# Fitting a minibinder to a cyanobacterial hemolysin protein

This site posed a problem of mixed chemistry: oily side chains lay close to amides and carboxylates, so a binder had to cover nonpolar surface while leaving polar groups with either water or a partner. The target was a putative calcium binding hemolysin protein from Cyanophyceae, possibly a single domain of it, and the binder was a 74-residue minibinder. All structures and effects on binding described here were computed from a model of the interface, and none was measured.

Target sequence: MTLSLLSILPAVDDVLFNFAQSDGFWANLAIAFGTSYDVVKATELQQQWKSRNFSQIPPIEVLSDEVLGTANGAYSSSTNKIYLSASFLNTASSAAIVNVILEEIGHYVDAQINGSSLLGMVR

Starting binder: MKIINLSKDRGKAFLAALYLSEIEKNNGKISEEKLEEFREIVKDAGPFKLEDNELYVYQREGDTLKLVKRYKLN

Backbone model:
């Protein structure tokens, strides 16, 4: 791994902290997730991040390409874990790694505020 | 303009919203590098349209999309 995950995670935390503190948090959350999400759960997430409490962010597990396939990252609501490709971590820029982690955190947020099966049921 | 179902790519939609929050904080100013990243994020995901340095942002209301933000970038 060319870059330590430990050196990358503070940048992820800063993005979440800044978003939670932003005046546009609720408007932009609604753009991402619609207007019918669980506001109580969303408020809990906002307050956690505003206080720099990231203990509920799913842990990251690094997997080989044999297990993860061609994906750079994934999130599973059943295990509540973020998975990253070892190959991706060894070859990607720090900015690309941060964005993949944030994308998977987006799936975690969706699971928290909309539930895991809401996407399929809407269709 | 393409109407994209946000329920199919909530991870990318969230990432786009984070970039949008930064754009708002900086009054539409965005580096060329970040603008190219944003273009890649939104071209296949989320209710965004980026055309001629203008960013159009839509919000899903039931089965329709409503224009809710427009930014002149840089």
């Amino acid at each position: 791994m060319t870059l330590s995950l430990l050196s990358i995670l503070p940048a992820v935390d800063d993005v979440l902290f800044n978003f939670a503190q932003s005046d546009g948090f609720w408007a932009n959350l609604a753009i991402a997730f619609g207007t019918s999400y669980d506001v109580v759960k969303a408020t809990e997430l906002q307050q956690q991040w505003k206080s720099r409490n990231f203990s509920q962010i799913p842990p990251i597990e690094v997997l080989s390409d044999e297990v993860l396939g061609t994906a750079n990252g994934a999130y599973s609501s059943s295990t509540n874990k973020i998975y990253l490709s070892a190959s991706f971590l060894n070859t990607a820029s720090s900015a690309a790694i941060v964005n993949v982690i944030l994308e998977e955190i987006g799936h975690y947020v969706d699971a928290q505020i909309n539930g895991s099966s809401l996407l399929g049921m809407v269709r | 303009m393409k109407i994209i179902n946000l329920s199919k790519d909530r991870g990318k939609a969230f990432l786009a919203a984070l970039y949008l929050s930064e754009i708002e904080k900086n009054n539409g100013k965005i580096s060329e590098e970040k603008l190219e990243e944003f273009r890649e994020i939104v071209k296949d995901a989320g209710p965004f349209k980026l055309e001629d340095n203008e960013l159009y942002v839509y919000q899903r209301e039931g089965d329709t999309l409503k224009l809710v933000k427009r930014y002149k970038l840089n």

The binder's first helix made most of the starting contacts, while its strands rested against target Ile31. In each round, a script made one edit to the incumbent, the best design so far.

## Along the first helix

Round 1 tried Ala17Glu, and predicted binding was far weaker. The binder's alanine had rested against target Asn28, but with glutamate the model could not place the binder reliably, leaving no new contacts to interpret. Plausibly, a long, charged side chain could not stay hydrated in this confined spot.

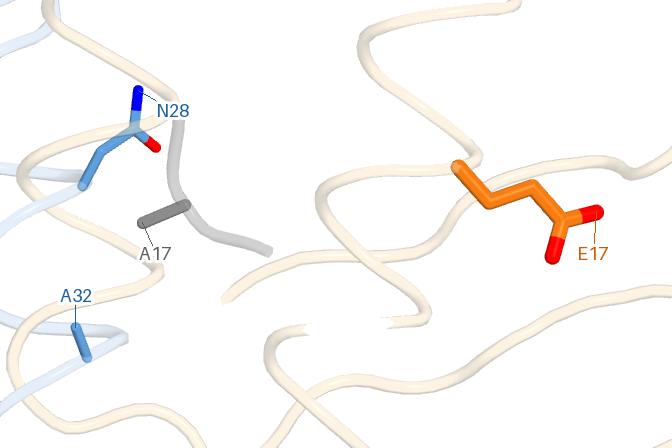
Ala17Glu is laid onto the earlier pose near target Asn28 and Ala32, with the old side chain gray, the new one orange and target residues blue. In every panel, a dashed line is a polar contact in that particular model; the text goes by what most predictions agree on, which may be fewer bonds.

Glu24Asp, in round 2, left predicted binding about the same. The binder's glutamate had hydrogen bonded to target Asn28, whereas aspartate, one methylene shorter, found no lasting partner. That bond was apparently worth little, as is common where water can substitute.

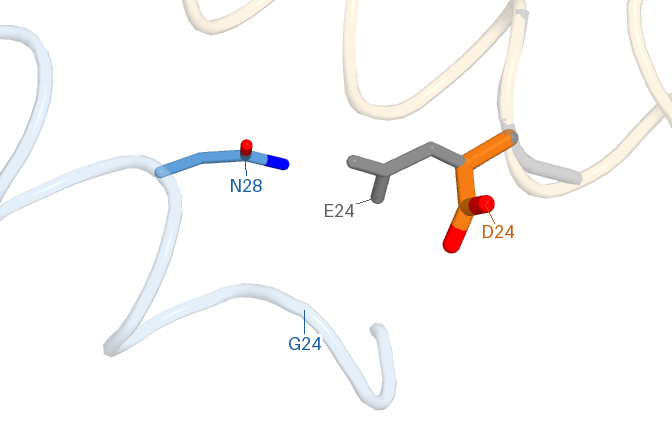
Glu24Asp is shown with target Gly24 and Asn28.

Round 3 brought Gly11Lys, with no real change in predicted binding. Glycine had grazed target Glu103, Gly106 and His107, and lysine only brushed Glu103. The binder repositioned, bringing its Gln59 against target Thr35 and losing the salt bridge from its Lys12 to Glu103. Adding a positive charge near an acid had not secured an ion pair.

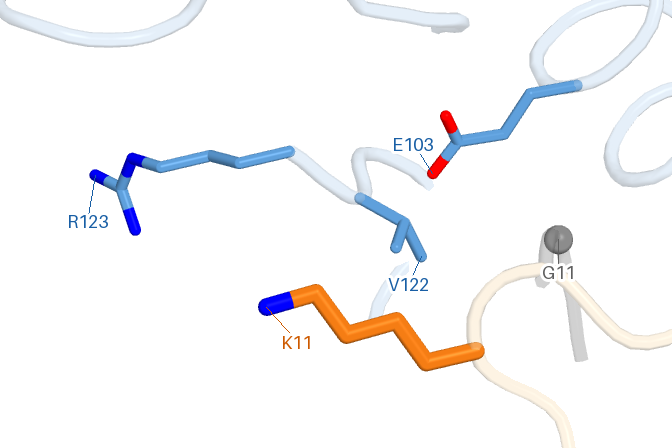
Gly11Lys is shown with target Glu103, Val122 and Arg123, the old binder laid onto the new pose.

With Lys25Tyr in round 4, predicted binding again held level. The binder's lysine had only skimmed target Asn18, and the ring made no consistent contact, suggesting a position too peripheral to matter much.

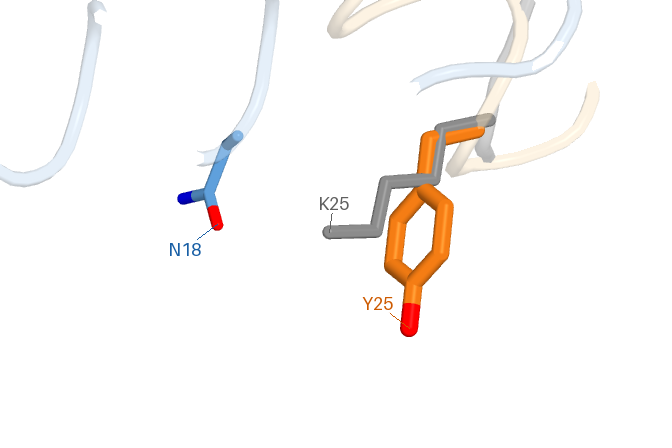
Lys25Tyr is shown with target Asn18.

## The start of the helix, facing target Phe33 and Asp110

Round 5 tested Arg10Trp, and predicted binding was essentially unchanged. The binder's arginine had hydrogen bonded to the backbone of target Ala32 and Phe33, leaned on Phe33 and Asp110, and formed a salt bridge with Asp110. Tryptophan kept none of this. Elsewhere, binder Gln59 met target Thr35, and binder Lys69 lost its hydrogen bond to Asn28.

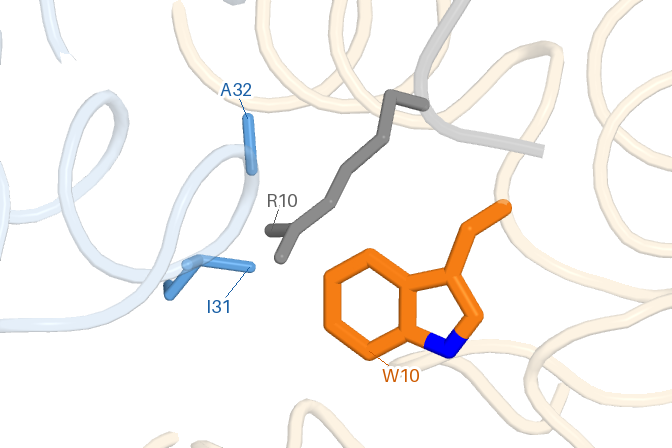
Arg10Trp is shown with target Ile31 and Ala32, the old binder laid onto the new pose.

Arg10Ala followed in round 6, also with little effect on predicted binding. Alanine still touched target Asp110 but could not supply arginine's polar bonds, and the binder's Lys69 again let go of Asn28. Since both a large and a small replacement were tolerated, arginine's network probably only repaid the cost of dehydrating and ordering it.

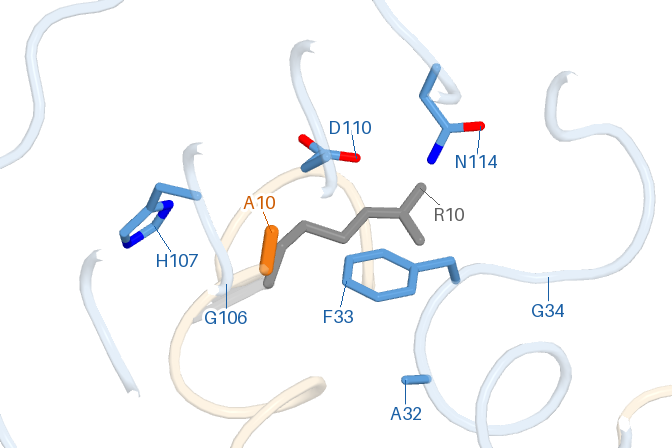
Arg10Ala is shown with target residues including Ala32, Phe33 and Asp110.

## The second helix

Round 7 introduced Val42Ile, which strengthened predicted binding and became the incumbent. Neither side chain had a persistent contact with the target. Binder Leu20 gained contact with target Ile31, while binder Arg10 lost its bond to the Phe33 backbone. The extra carbon may have improved the binder's internal packing, but the contacts did not explain the gain.

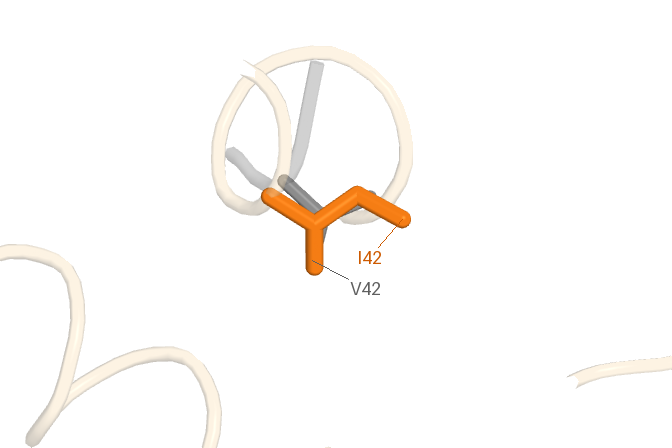
Val42Ile is shown with no target residue close enough to draw.

## The nonpolar patch around target Phe19

Phe14Tyr, in round 8, made no appreciable difference to predicted binding. The binder's phenylalanine had nestled among target Leu16, Phe19, Phe33, Trp49, Ile105 and Gly106. Tyrosine kept most of those neighbors, exchanging Trp49 for Val109, while binder Phe48 came away from target Ile31. The pocket seemed to accommodate the hydroxyl without rewarding it.

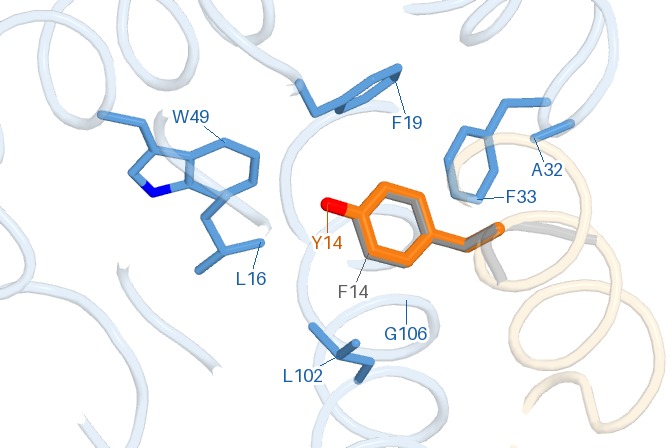
Phe14Tyr is shown with target residues including Leu16, Phe19, Phe33 and Trp49.

In round 9, Leu18Pro weakened predicted binding. Leucine had covered target Val15, Phe19 and Leu102, and proline lost them all. The binder moved: its Arg10 and Gly11 made backbone-mediated hydrogen bonds to target Glu103, and Arg10 exchanged contact with Asp110 for Gly106. The Lys12 salt bridge and binder Ala13's contact with target Ala32 disappeared. Lost nonpolar coverage was a likely cause, perhaps compounded by proline's inability to donate a helical hydrogen bond.

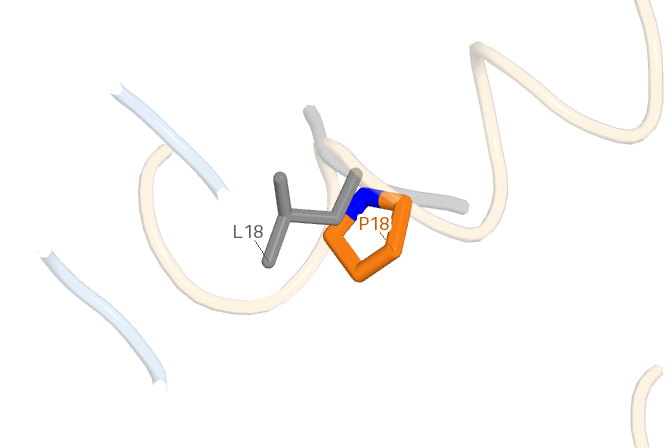
Leu18Pro is shown with the old binder laid onto the new pose and no target residue close enough to draw.

## The loops near target Ile31 and Ala32

Round 10 tried Ser7Pro, and predicted binding stayed where it was. The binder's serine had no regular partner on the target, and proline merely grazed Ala32. Loops often accept proline more readily than helices do.

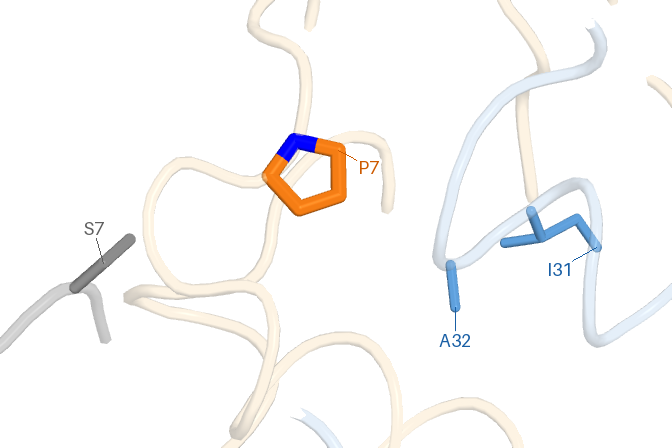
Ser7Pro is shown with target Ile31 and Ala32, the old binder laid onto the new pose.

Pro47Gln came in round 11, gave stronger predicted binding and joined Ile42 in the incumbent. Proline had not engaged the target, whereas glutamine hydrogen bonded to the backbone of target Ile31. Its flexible, neutral amide suited a backbone partner, and the bond may have secured the edge of the existing packing around Ile31. Removing proline could also have relaxed the loop.

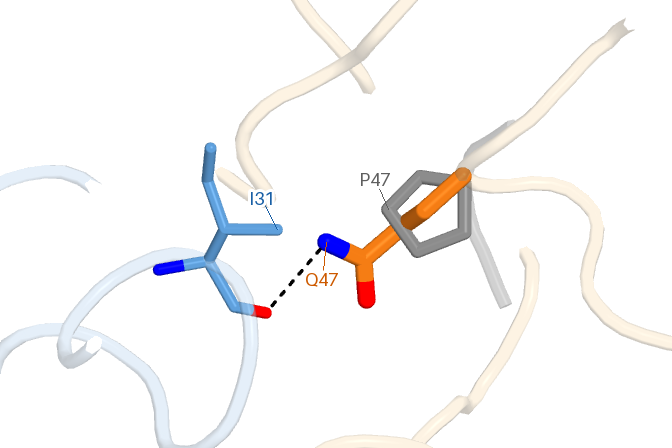
Pro47Gln is shown with target Ile31.

## The middle of the first helix

Round 12 tested Leu18Arg, and predicted binding came out far weaker. Arginine still touched target Val15 and Leu102 and added a hydrogen bond to Asn99, but lost leucine's contact with Phe19. As the binder shifted, its Leu20 left target Asn28, and its Ser21 left Phe19 and bonded to Asn28. Binder Asp9 also moved away from the like charge of target Glu103. Neither that relief nor the new bonds compensated, probably because a charged group was a poor cover for an oily patch.

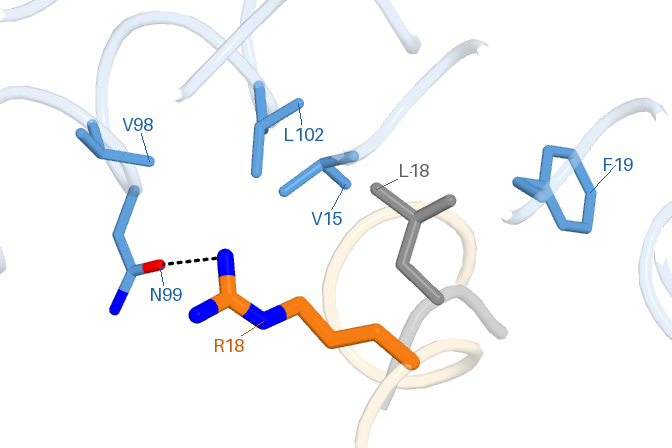
Leu18Arg is shown with target Val15, Phe19, Val98, Asn99 and Leu102.

Predicted binding grew stronger with Ala17Val in round 13, and the edit was carried forward. Alanine had reached only target Asn28, while valine also contacted Ile31 and Ala32. Its added methyl groups appeared to fill spare room against nonpolar neighbors. Together with the glutamate result, this suggested space for modest, uncharged bulk.

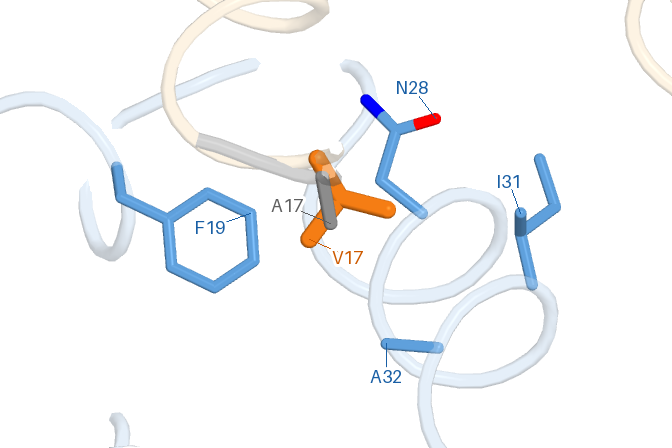
Ala17Val is shown with target Phe19, Asn28, Ile31 and Ala32.

## The second helix and first strand

The charge reversal Glu33Lys, in round 14, left predicted binding much as before. Neither residue at this position in the binder's second helix engaged the target, so the charge presumably faced water.

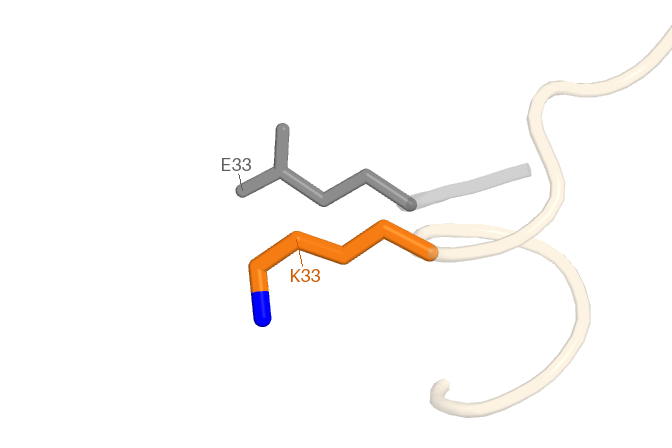
Glu33Lys is shown with no target residue close enough to draw.

Round 15 made Asn5Asp, without a notable shift in predicted binding. On the binder's first strand, asparagine had lightly touched target Tyr75, Glu104 and His107. Aspartate lost those glancing contacts, which apparently had contributed little.

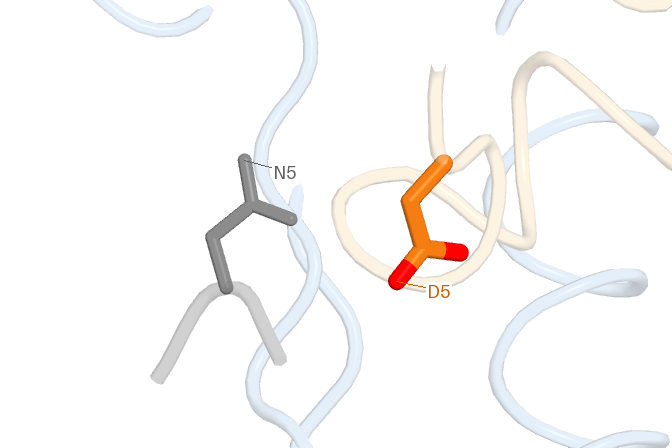
Asn5Asp is shown with the old binder laid onto the new pose and no target residue close enough to draw.

## The patch at target Val15 and Leu102

Leu18His, in round 16, resulted in weaker predicted binding. Histidine retained leucine's contacts with target Val15 and Phe19 but missed Leu102. Further along the helix, binder Leu20 and Glu24 lost hold of target Asn28, and binder Ser21 left Phe19. Like proline and arginine, the flat, polar ring covered the patch incompletely, suggesting that leucine's shape and oiliness helped seat the whole helix.

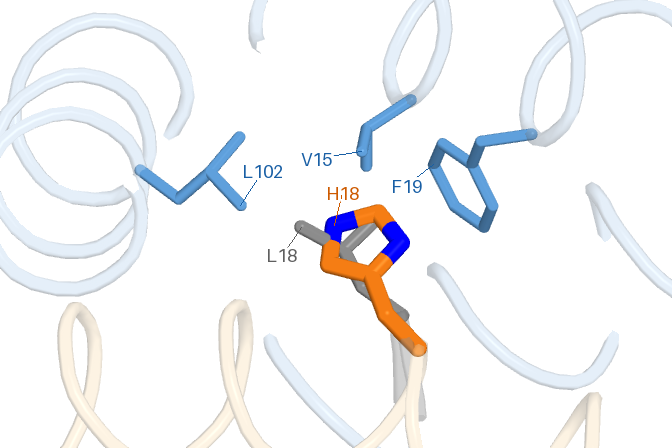
Leu18His is shown with target Val15, Phe19 and Leu102.

## The assembled interface

The best design overall carried Ala17Val + Val42Ile + Pro47Gln. Its predicted binding was far stronger than the starting design's, and its interface was modelled with confidence.

Final binder: MKIINLSKDRGKAFLAVLYLSEIEKNNGKISEEKLEEFREIIKDAGQFKLEDNELYVYQREGDTLKLVKRYKLN

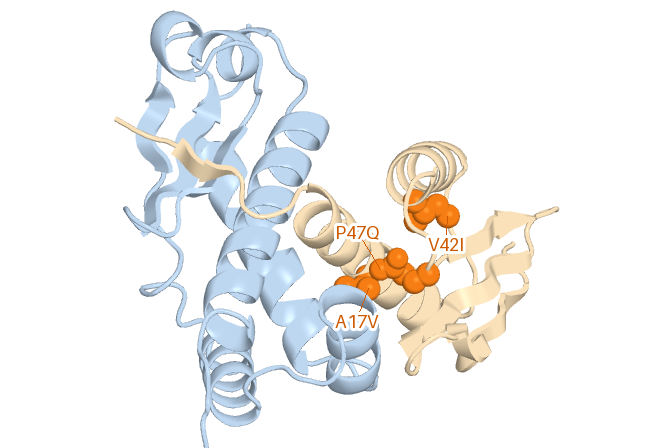
The whole final complex shows the target in pale blue and the binder in pale orange, with side chains that differ from the start as orange spheres.

## What this target wants from a binder

The predictions favored a helix presenting a well-fitted nonpolar face. Binder position 18 did best with leucine spanning target Val15, Phe19 and Leu102. Position 17 preferred compact, hydrophobic valine against Asn28, Ile31 and Ala32. Position 14 filled the neighboring pocket about equally well with phenylalanine or tyrosine, though nothing nonaromatic was tried.

Beyond that helix, the predictions favored glutamine at binder position 47, bonding to the target's Ile31 backbone, and isoleucine at 42, for reasons that remained unclear. Binder Phe48, Val57 and Lys69 also surrounded Ile31 but were never edited. The polar contacts of binder Arg10 and Glu24 appeared dispensable, and the edits at positions 5, 7, 11, 25 and 33 offered nothing.

The changes to avoid, by these predictions, were glutamate at 17 and arginine, histidine or proline at 18. In the middle of this helix, complete nonpolar coverage seemed to matter more than an extra hydrogen bond.